Mutating a helical minibinder against a MarR family regulator

A histidine stands out from a patch rich in alanines on the target, a bacterial transcriptional regulator of the MarR family. Its ring offers both hydrogen bonds and a flat face for packing, and a 63-residue minibinder is modelled against it and its neighbours. All structures and binding outcomes here come from computation, and none has been measured.

The target sequence is: MNKNVDAALHAVFEANRILRDAGEHLAAAAGQTHSRRMILQAAGEGATVPDIARRLGLQRQSVQRVADELVHEGLARYEDNPQHRRSQLLVVTKAGDAALAVIHRAHAKWVDDIEAAVGPLDWAALRAGLERITRAVRDQDAPVSVTSRRSERDAHGASRK

The starting binder is: SSREEELRNIRRLIEAVSAQIEAAEKYLKDNPDSEAVPLVRKRIEQYSDGRAELKEFEEELRQ

This is the structural model for those sequences.
């Protein structure tokens, strides 16, 4: 096992926990949670709950519950979907936009503070490396059973199931 | 009307942020020697800035 690869993957999990906690405090500047902010931002000028859930990698029922709360609190509303009679668009209200503006400003300052504290770093290279890891993991999880795809690669194609 | 509803909703946001500030201030009062004091002070500053911006939105909408 390459211990540097293993350590880097563990560092990613640690960074995720810390950054998610920071996101909660940014959202709290407008009385929100990180999940409510993500759903408000994804809804924007209109999106369905299933589309929001897919984009955020969240369960549909979890997104639906938060959307209903946002609507009850007047931060979003449901509108009829002109393309699909039986589905609704979640649309951010003026109050929801005010909350997002506060959070976006707090986020921008936080990003600047991180850059100053970290000092020189190739941020584009870091992002590209993380995207390569994500893509490699998705490719491993996306294929059918491991044997069918690897058999094609390992065998000269004769062992297809 | 719709404008009055939006004002009520912005006021609810201001109330929610105010509650966060009050809870953080209570933490500082109850835990003056905690290692978290500097972090909690930064949170209060961040929340206060957010509340001030929400109050600006409220003022603009009232006009």
């Amino acid at each position: 096992m390459n211990k540097n690869v293993d350590a880097a993957l563990h560092a990613v999990f640690e960074a995720n926990r810390i950054l998610r906690d920071a996101g909660e405090h940014l959202a709290a500047a407008a009385g929100q949670t990180h999940s409510r902010r993500m759903i408000l931002q994804a809804a924007g000028e209109g999106a369905t709950v299933p589309d929001i859930a897919r984009r955020l990698g969240l369960q549909r029922q979890s997104v639906q519950r938060v959307a209903d709360e946002l609507v009850h609190e007047g931060l979003a509303r449901y509108e009829d979907n002109p393309q699909h009679r039986r589905s609704q668009l979640l649309v951010v209200t003026k109050a929801g936009d005010a909350a997002l503006a506060v959070i976006h400003r707090a986020h921008a300052k936080w990003v600047d503070d991180i850059e100053a504290a970290v000092g020189p770093l190739d941020w584009a290279a870091l992002r590209a490396g993380l995207e390569r890891i994500t893509r490699a993991v998705r490719d491993q999880d996306a294929p059918v059973s491991v044997t069918s795809r690897r058999s094609e690669r390992d065998a000269h194609g004769a062992s297809r199931k | 009307s719709s404008r009055e509803e939006e004002l009520r909703n912005i006021r609810r946001l201001i109330e929610a942020v105010s509650a966060q500030i009050e809870a953080a201030e209570k933490y500082l009062k109850d835990n003056p020697d905690s290692e978290a004091v500097p972090l909690v002070r930064k949170r209060i500053e961040q929340y206060s800035d957010g509340r001030a911006e929400l109050k600006e939105f409220e003022e603009e909408l009232r006009q």

The binder's first helix lies against target Gly74, Leu75 and Ala95, while its second runs past target His25, Val102 and Arg105. Each variant is compared with its parent, the best design up to that point.

We begin with Glu6Met and Ile10Ala in the first helix. Glu6 hydrogen-bonds to the backbone of target Lys94 and Ala95, and Ile10 rests on Ala95. The predicted hold on the target is far looser. The binder shifts to another pose, with Met6 against target His72 and Glu73 and Ala10 lacking a steady partner, so the original pair may help position this helix.

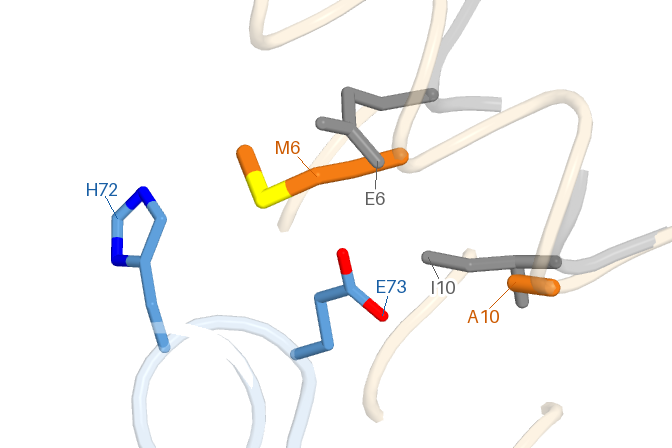
Glu6Met and Ile10Ala near target His72 and Glu73, with the old binder laid onto the new pose, old side chains gray, new ones orange and target residues blue. These views use one predicted model apiece and draw its polar contacts as dashes; the description keeps to bonds found in a majority of the models.

In the second helix, Arg43 hydrogen-bonds to target His25, and Glu53 touches target Val102 and forms a salt bridge with Arg105. Introducing Arg43Glu and Glu53Gln is a predicted setback for binding. Both new residues keep their partners, but the salt bridge goes, as does binder Tyr47's hydrogen bond to His25. The cost cannot be pinned on either mutation.

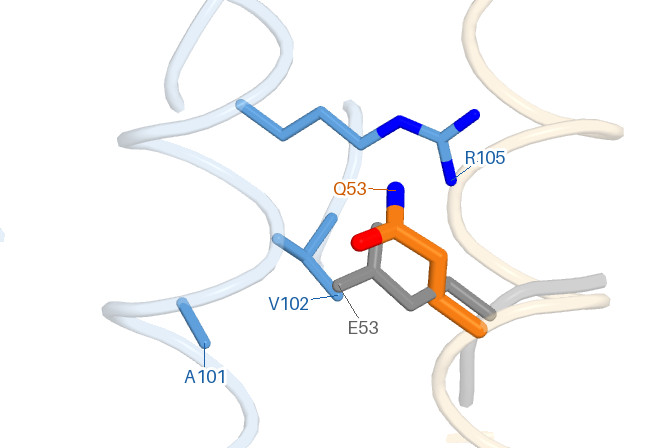
Glu53Gln beside target Ala101, Val102 and Arg105.

Leu13Thr shortens a side chain lying on target Leu75 and Ala99, and Gln46Ser shortens one touching target Leu26. Grafting them onto the parent greatly loosens its modelled grip. No reliable pose emerges, perhaps because small polar residues cover these nonpolar surfaces poorly.

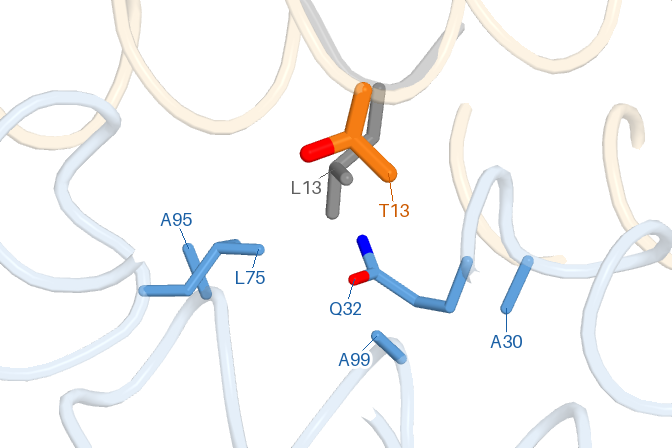
Leu13Thr among target Ala30, Leu75, Ala95 and Ala99.

Next come Arg43Ala, at the contact with target His25, and Leu54Val, where the leucine covers target Ala98 and Val102. The result is expected to bind far more loosely than the parent, and its placement is uncertain. Both side chains lose reach, and valine suits a helix less well than leucine, either of which could contribute.

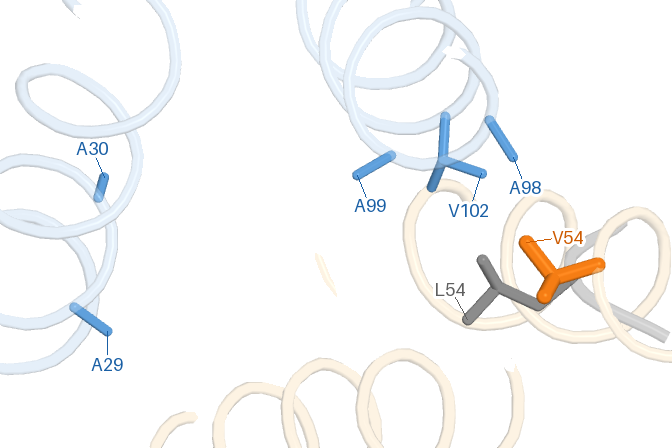
Leu54Val with target Ala29, Ala98 and Val102.

Ile10Val trims the residue on target Ala95, while Glu53Ser trims the one against target Val102 and Arg105. The computed hold is far looser. There is no dependable pose to inspect, though reduced packing from both helices is a plausible cause.

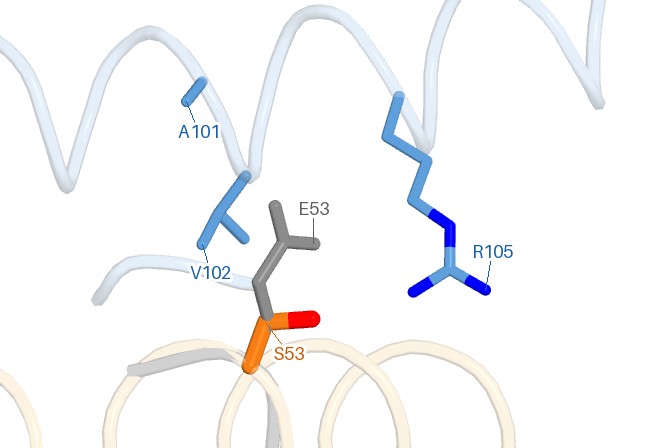
Glu53Ser near target Ala101, Val102 and Arg105, with the variant laid onto the parent's pose.

Arg43Leu removes a hydrogen-bonding partner of target His25, and Gly50Ser adds a side chain where the binder only grazes target Ala29 and Val102. Together they are a large setback for predicted binding. The binder finds no convincing position; possibly there is little room for serine where glycine sat.

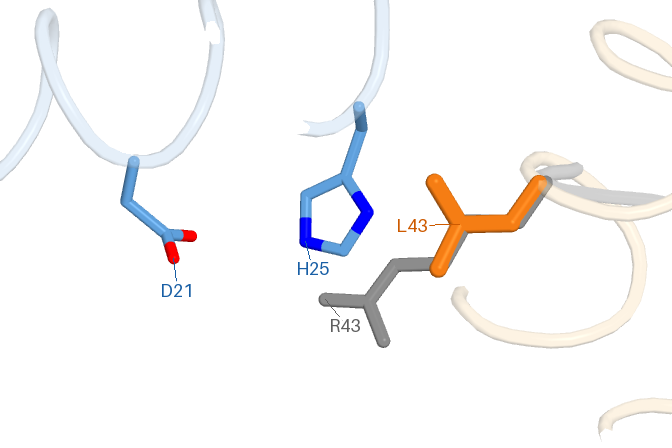
Arg43Leu near target Asp21 and His25, with the variant laid onto the parent's pose.

Arg43Lys keeps the positive charge beside target His25, and Leu54Gln puts an amide where leucine meets target Ala98 and Val102. Adding the pair sharply loosens the predicted grip. The pose is again unresolved, and I suspect the cost of burying a polar group against nonpolar side chains.

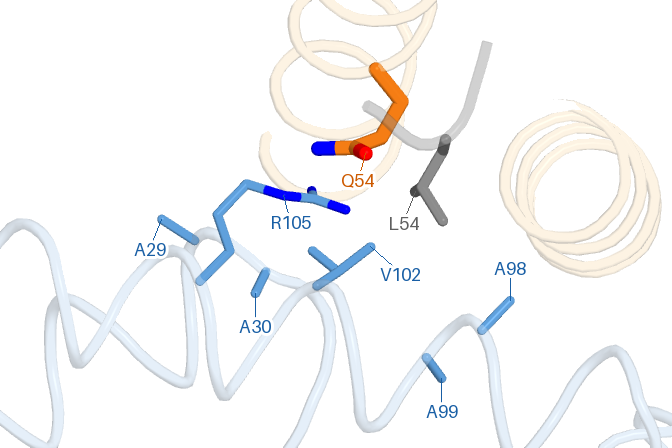
Leu54Gln with target Ala98, Ala99, Val102 and Arg105.

Now consider Arg43Tyr and Glu53Met, which replace a hydrogen-bond donor to target His25 and the salt-bridge partner of target Arg105. This variant is predicted to bind more tightly and becomes the parent. Tyr43 lies against His25, Met53 spreads over target Ala101, Val102 and Arg105, and binder Gln46 gains a hydrogen bond to the His25 backbone. Broader nonpolar packing seems to more than repay the lost charge pair, though either mutation could be responsible.

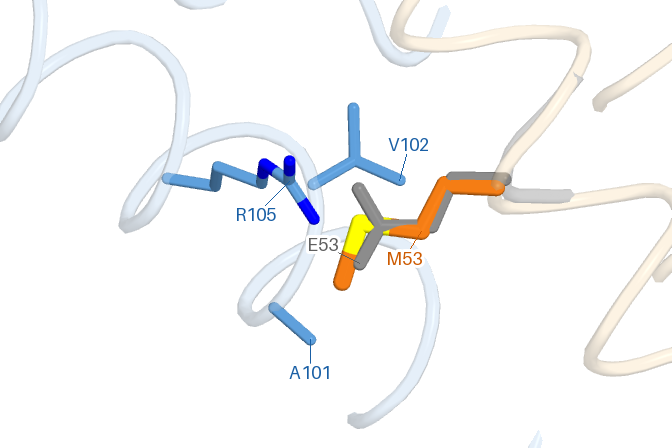
Glu53Met beside target Ala101, Val102 and Arg105.

Tyr43Ser and Tyr47Val remove the rings around target His25, where Tyr47 makes a hydrogen bond while covering target Ala28 and Ala29. The modelled hold becomes far looser. Ser43 has no lasting contact, Val47 only brushes the alanines, and the first helix loses contacts too. The short side chains probably cannot span the gap.

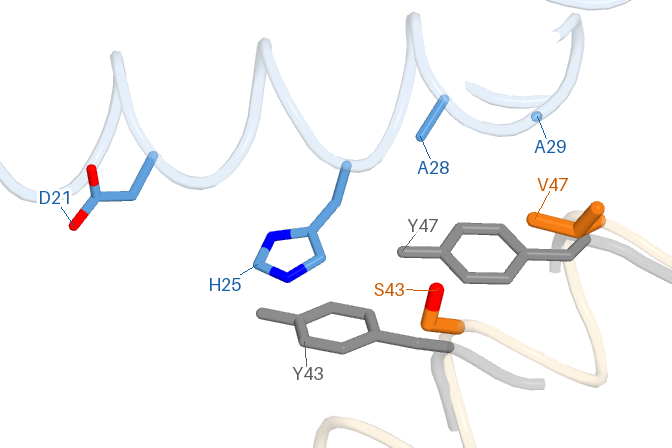
Tyr47Val and Tyr43Ser near target His25, Ala28 and Ala29.

Back in the first helix, Glu6 and Asn9 hydrogen-bond to the target backbone at Ala95 and Gly74, respectively. Introduced here, Glu6Asp and Asn9Ala improve predicted binding, and both are carried forward. Those bonds disappear, but Asp6 still touches target Lys94, Ala9 sits on Gly74, and binder Arg12 now bonds to the backbone of target Glu73. Smaller residues may let the helix settle more comfortably against this loop.

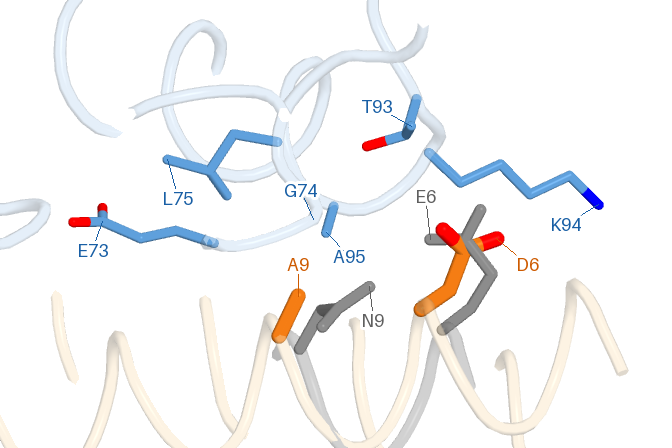
Glu6Asp and Asn9Ala with target Glu73, Gly74, Lys94 and Ala95.

Tyr47Phe deletes the hydroxyl from a hydrogen-bonding partner of target His25, and Leu54Pro replaces the leucine on target Ala98 and Val102. Grafted onto the new parent, they greatly weaken its computed grip. No trustworthy pose remains. Proline probably disrupts the second helix, which leaves the hydroxyl's own value unknown.

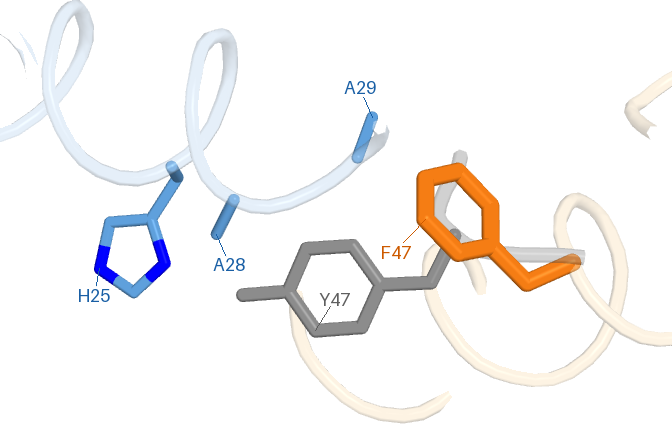
Tyr47Phe near target His25, Ala28 and Ala29, with the variant laid onto the parent's pose.

The next pair is Ala9Leu, on target Gly74, and Arg51Ala, at a residue that hardly reaches target Ala29. This variant is modelled as a far looser binder. Leu9 reaches target Ala95 as well, but binder Arg12 and Gln46 lose their bonds to the target backbone, and Leu13 leaves target Ala99. The extra bulk may prop the helix away.

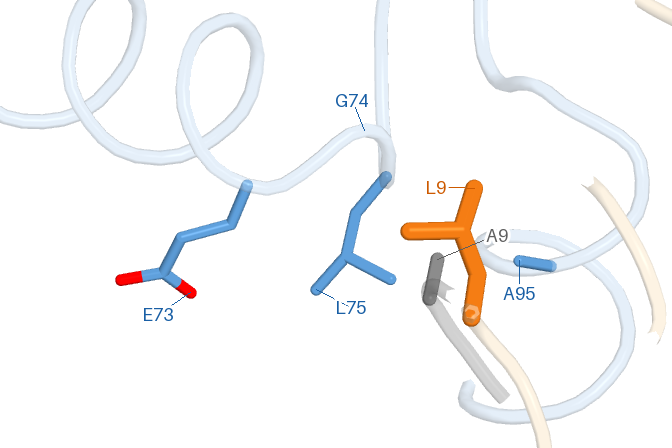
Ala9Leu among target Glu73, Gly74, Leu75 and Ala95.

Val17Ser alters the first helix's contact with target Ala30, and Asp49Met replaces a second-helix residue that skims target Lys109. The expected hold is looser. Met49 finds target Arg105 and Ala106, but Ser17 makes no stable contact, and the hydrogen bond to target His25 passes from binder Tyr47 to Tyr43. The new packing apparently fails to offset the losses.

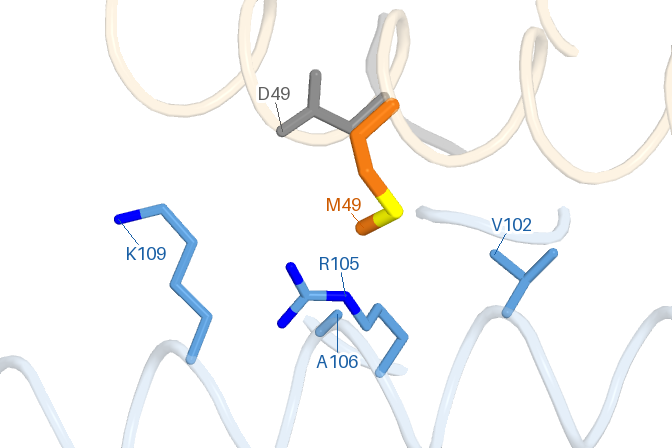
Asp49Met near target Arg105, Ala106 and Lys109.

Val17Trp enlarges the residue on target Ala30, while Tyr43His sets a smaller ring against target His25. In this binder they are a major predicted setback. His43 keeps its partner, but Trp17 moves to target Val102, and binder Gln46 and Tyr47 lose their hydrogen bonds to His25. The indole plausibly crowds the second helix out of place.

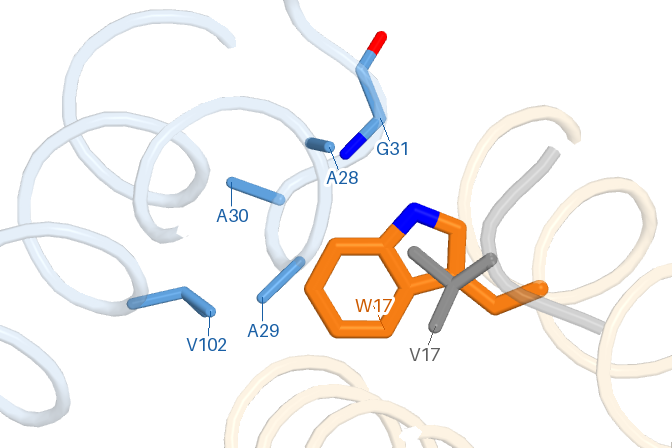
Val17Trp with target Ala29, Ala30 and Val102.

Tyr43Arg restores the original residue beside target His25, and Gln46Ala removes a side chain that bonds to the His25 backbone and touches target Leu26 and Ala106. Adding them leaves the predicted grip about unchanged, so the parent stays. Arg43 both packs against and hydrogen-bonds to His25, while Ala46 scarcely meets target Ala29. Either the arginine compensates, or Gln46 contributes less than its contacts suggest.

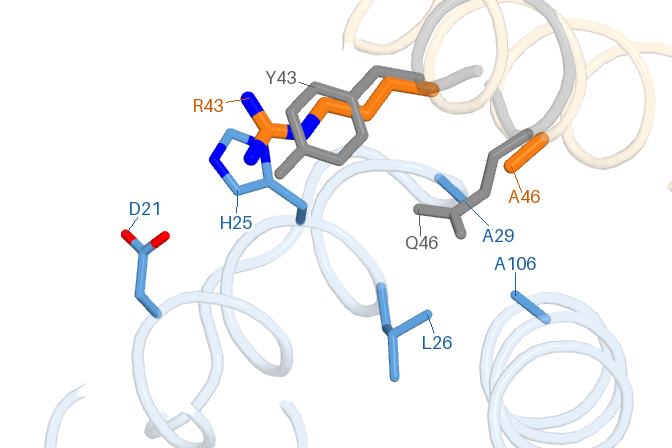
Gln46Ala and Tyr43Arg near target His25, Leu26, Ala29 and Ala106.

With Ala9Ile and Arg12Pro, we return to the residues that touch target Gly74 and bond to the Glu73 backbone. The computed result is a much looser binder. Ile9 adds a contact with target Ala95, Pro12 has no consistent partner, and binder Leu13 comes off target Ala99. The resemblance to Ala9Leu suggests crowding again, probably compounded by proline within the helix.

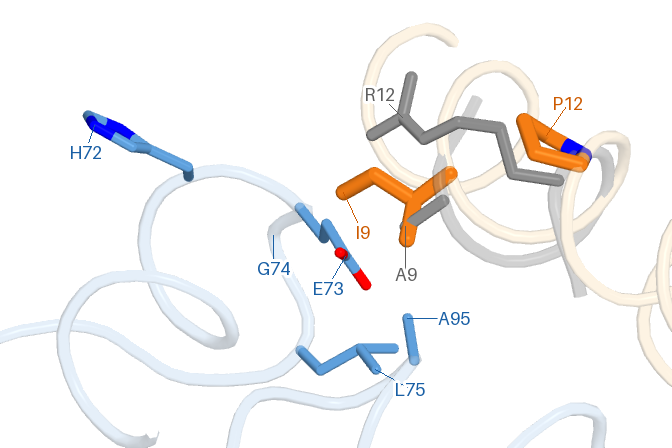
Ala9Ile and Arg12Pro with target Glu73, Gly74 and Ala95.

Val17Phe and Gln20Tyr place rings where valine rests on target Ala30 and glutamine just brushes target Ala28. The predicted hold is far looser. Phe17 turns to target Val102, as tryptophan did, Tyr20 only grazes target Leu26, and binder Gln46 loses its contacts. Position 17 seems too confined for an aromatic ring.

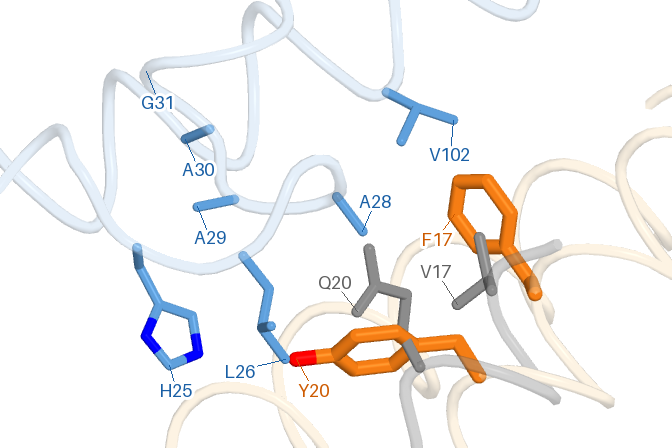
Val17Phe and Gln20Tyr near target Leu26, Ala28, Ala30 and Val102.

Leu13Met changes the residue on target Leu75 and Ala99, and Ala16Arg lengthens one that scarcely reaches target Gly31. Introducing them improves predicted binding, and both are kept. Met13 retains the leucine's partners and adds target Ala95, while Arg16 forms a salt bridge with target Glu73, despite the like charge of target Arg36 nearby. Binder Asp6 and Gln20 gain hydrogen bonds to the target backbone at Ala95 and Ala28. Flexible packing and the new charge pair may together seat the first helix better.

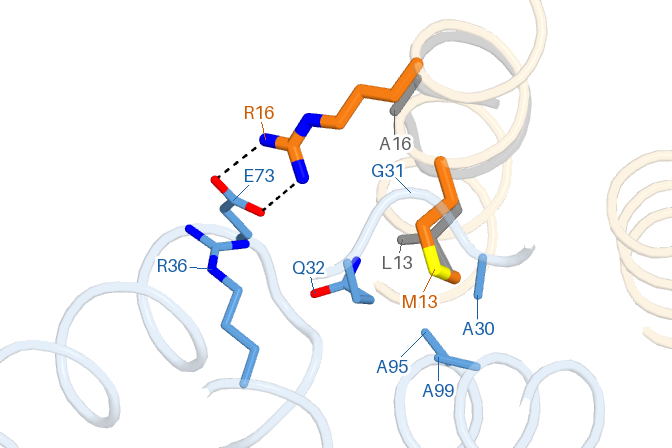
Leu13Met and Ala16Arg among target Arg36, Glu73, Ala95 and Ala99.

That variant is the best design overall, carrying Glu6Asp, Asn9Ala, Leu13Met, Ala16Arg, Arg43Tyr and Glu53Met. It is predicted to bind far better than the starting binder, and its interface is modelled with confidence.

Its sequence is: SSREEDLRAIRRMIERVSAQIEAAEKYLKDNPDSEAVPLVRKYIEQYSDGRAMLKEFEEELRQ

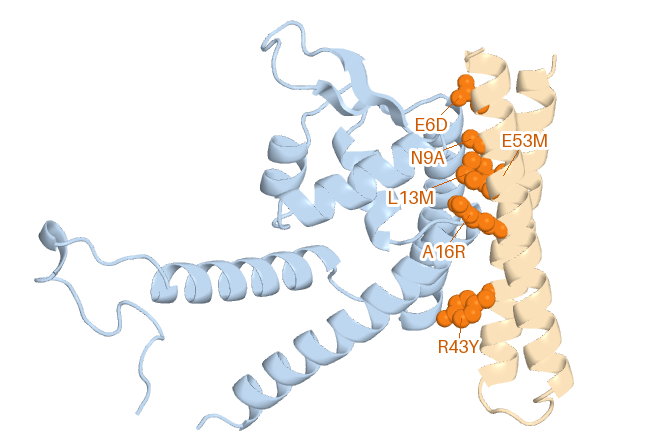
The whole final complex, with the target pale blue, the binder pale orange and side chains that differ from the start as orange spheres.

Because the mutations came in pairs, the preference at any single position is an inference. Broadly, the predictions favor nonpolar side chains sized to fit the target's alanine-rich surface, with polar contacts around them. On the binder's first helix, that means isoleucine at 10 and methionine at 13 over target Ala95, valine at 17 on target Ala30, and a small residue at 9 against target Gly74. Binder Asp6 and Gln20 bond to the target backbone, while Arg12 and Arg16 engage target Glu73.

On the second helix, the predictions favor Tyr47 and a tyrosine, or perhaps an arginine, at 43 beside target His25, with methionine at 53 and leucine at 54 covering target Val102. They argue against bulk at 9, aromatic rings or serine at 17, shorter side chains at 10, 13, 47 and 53, a smaller or polar residue at 54, and proline in either helix.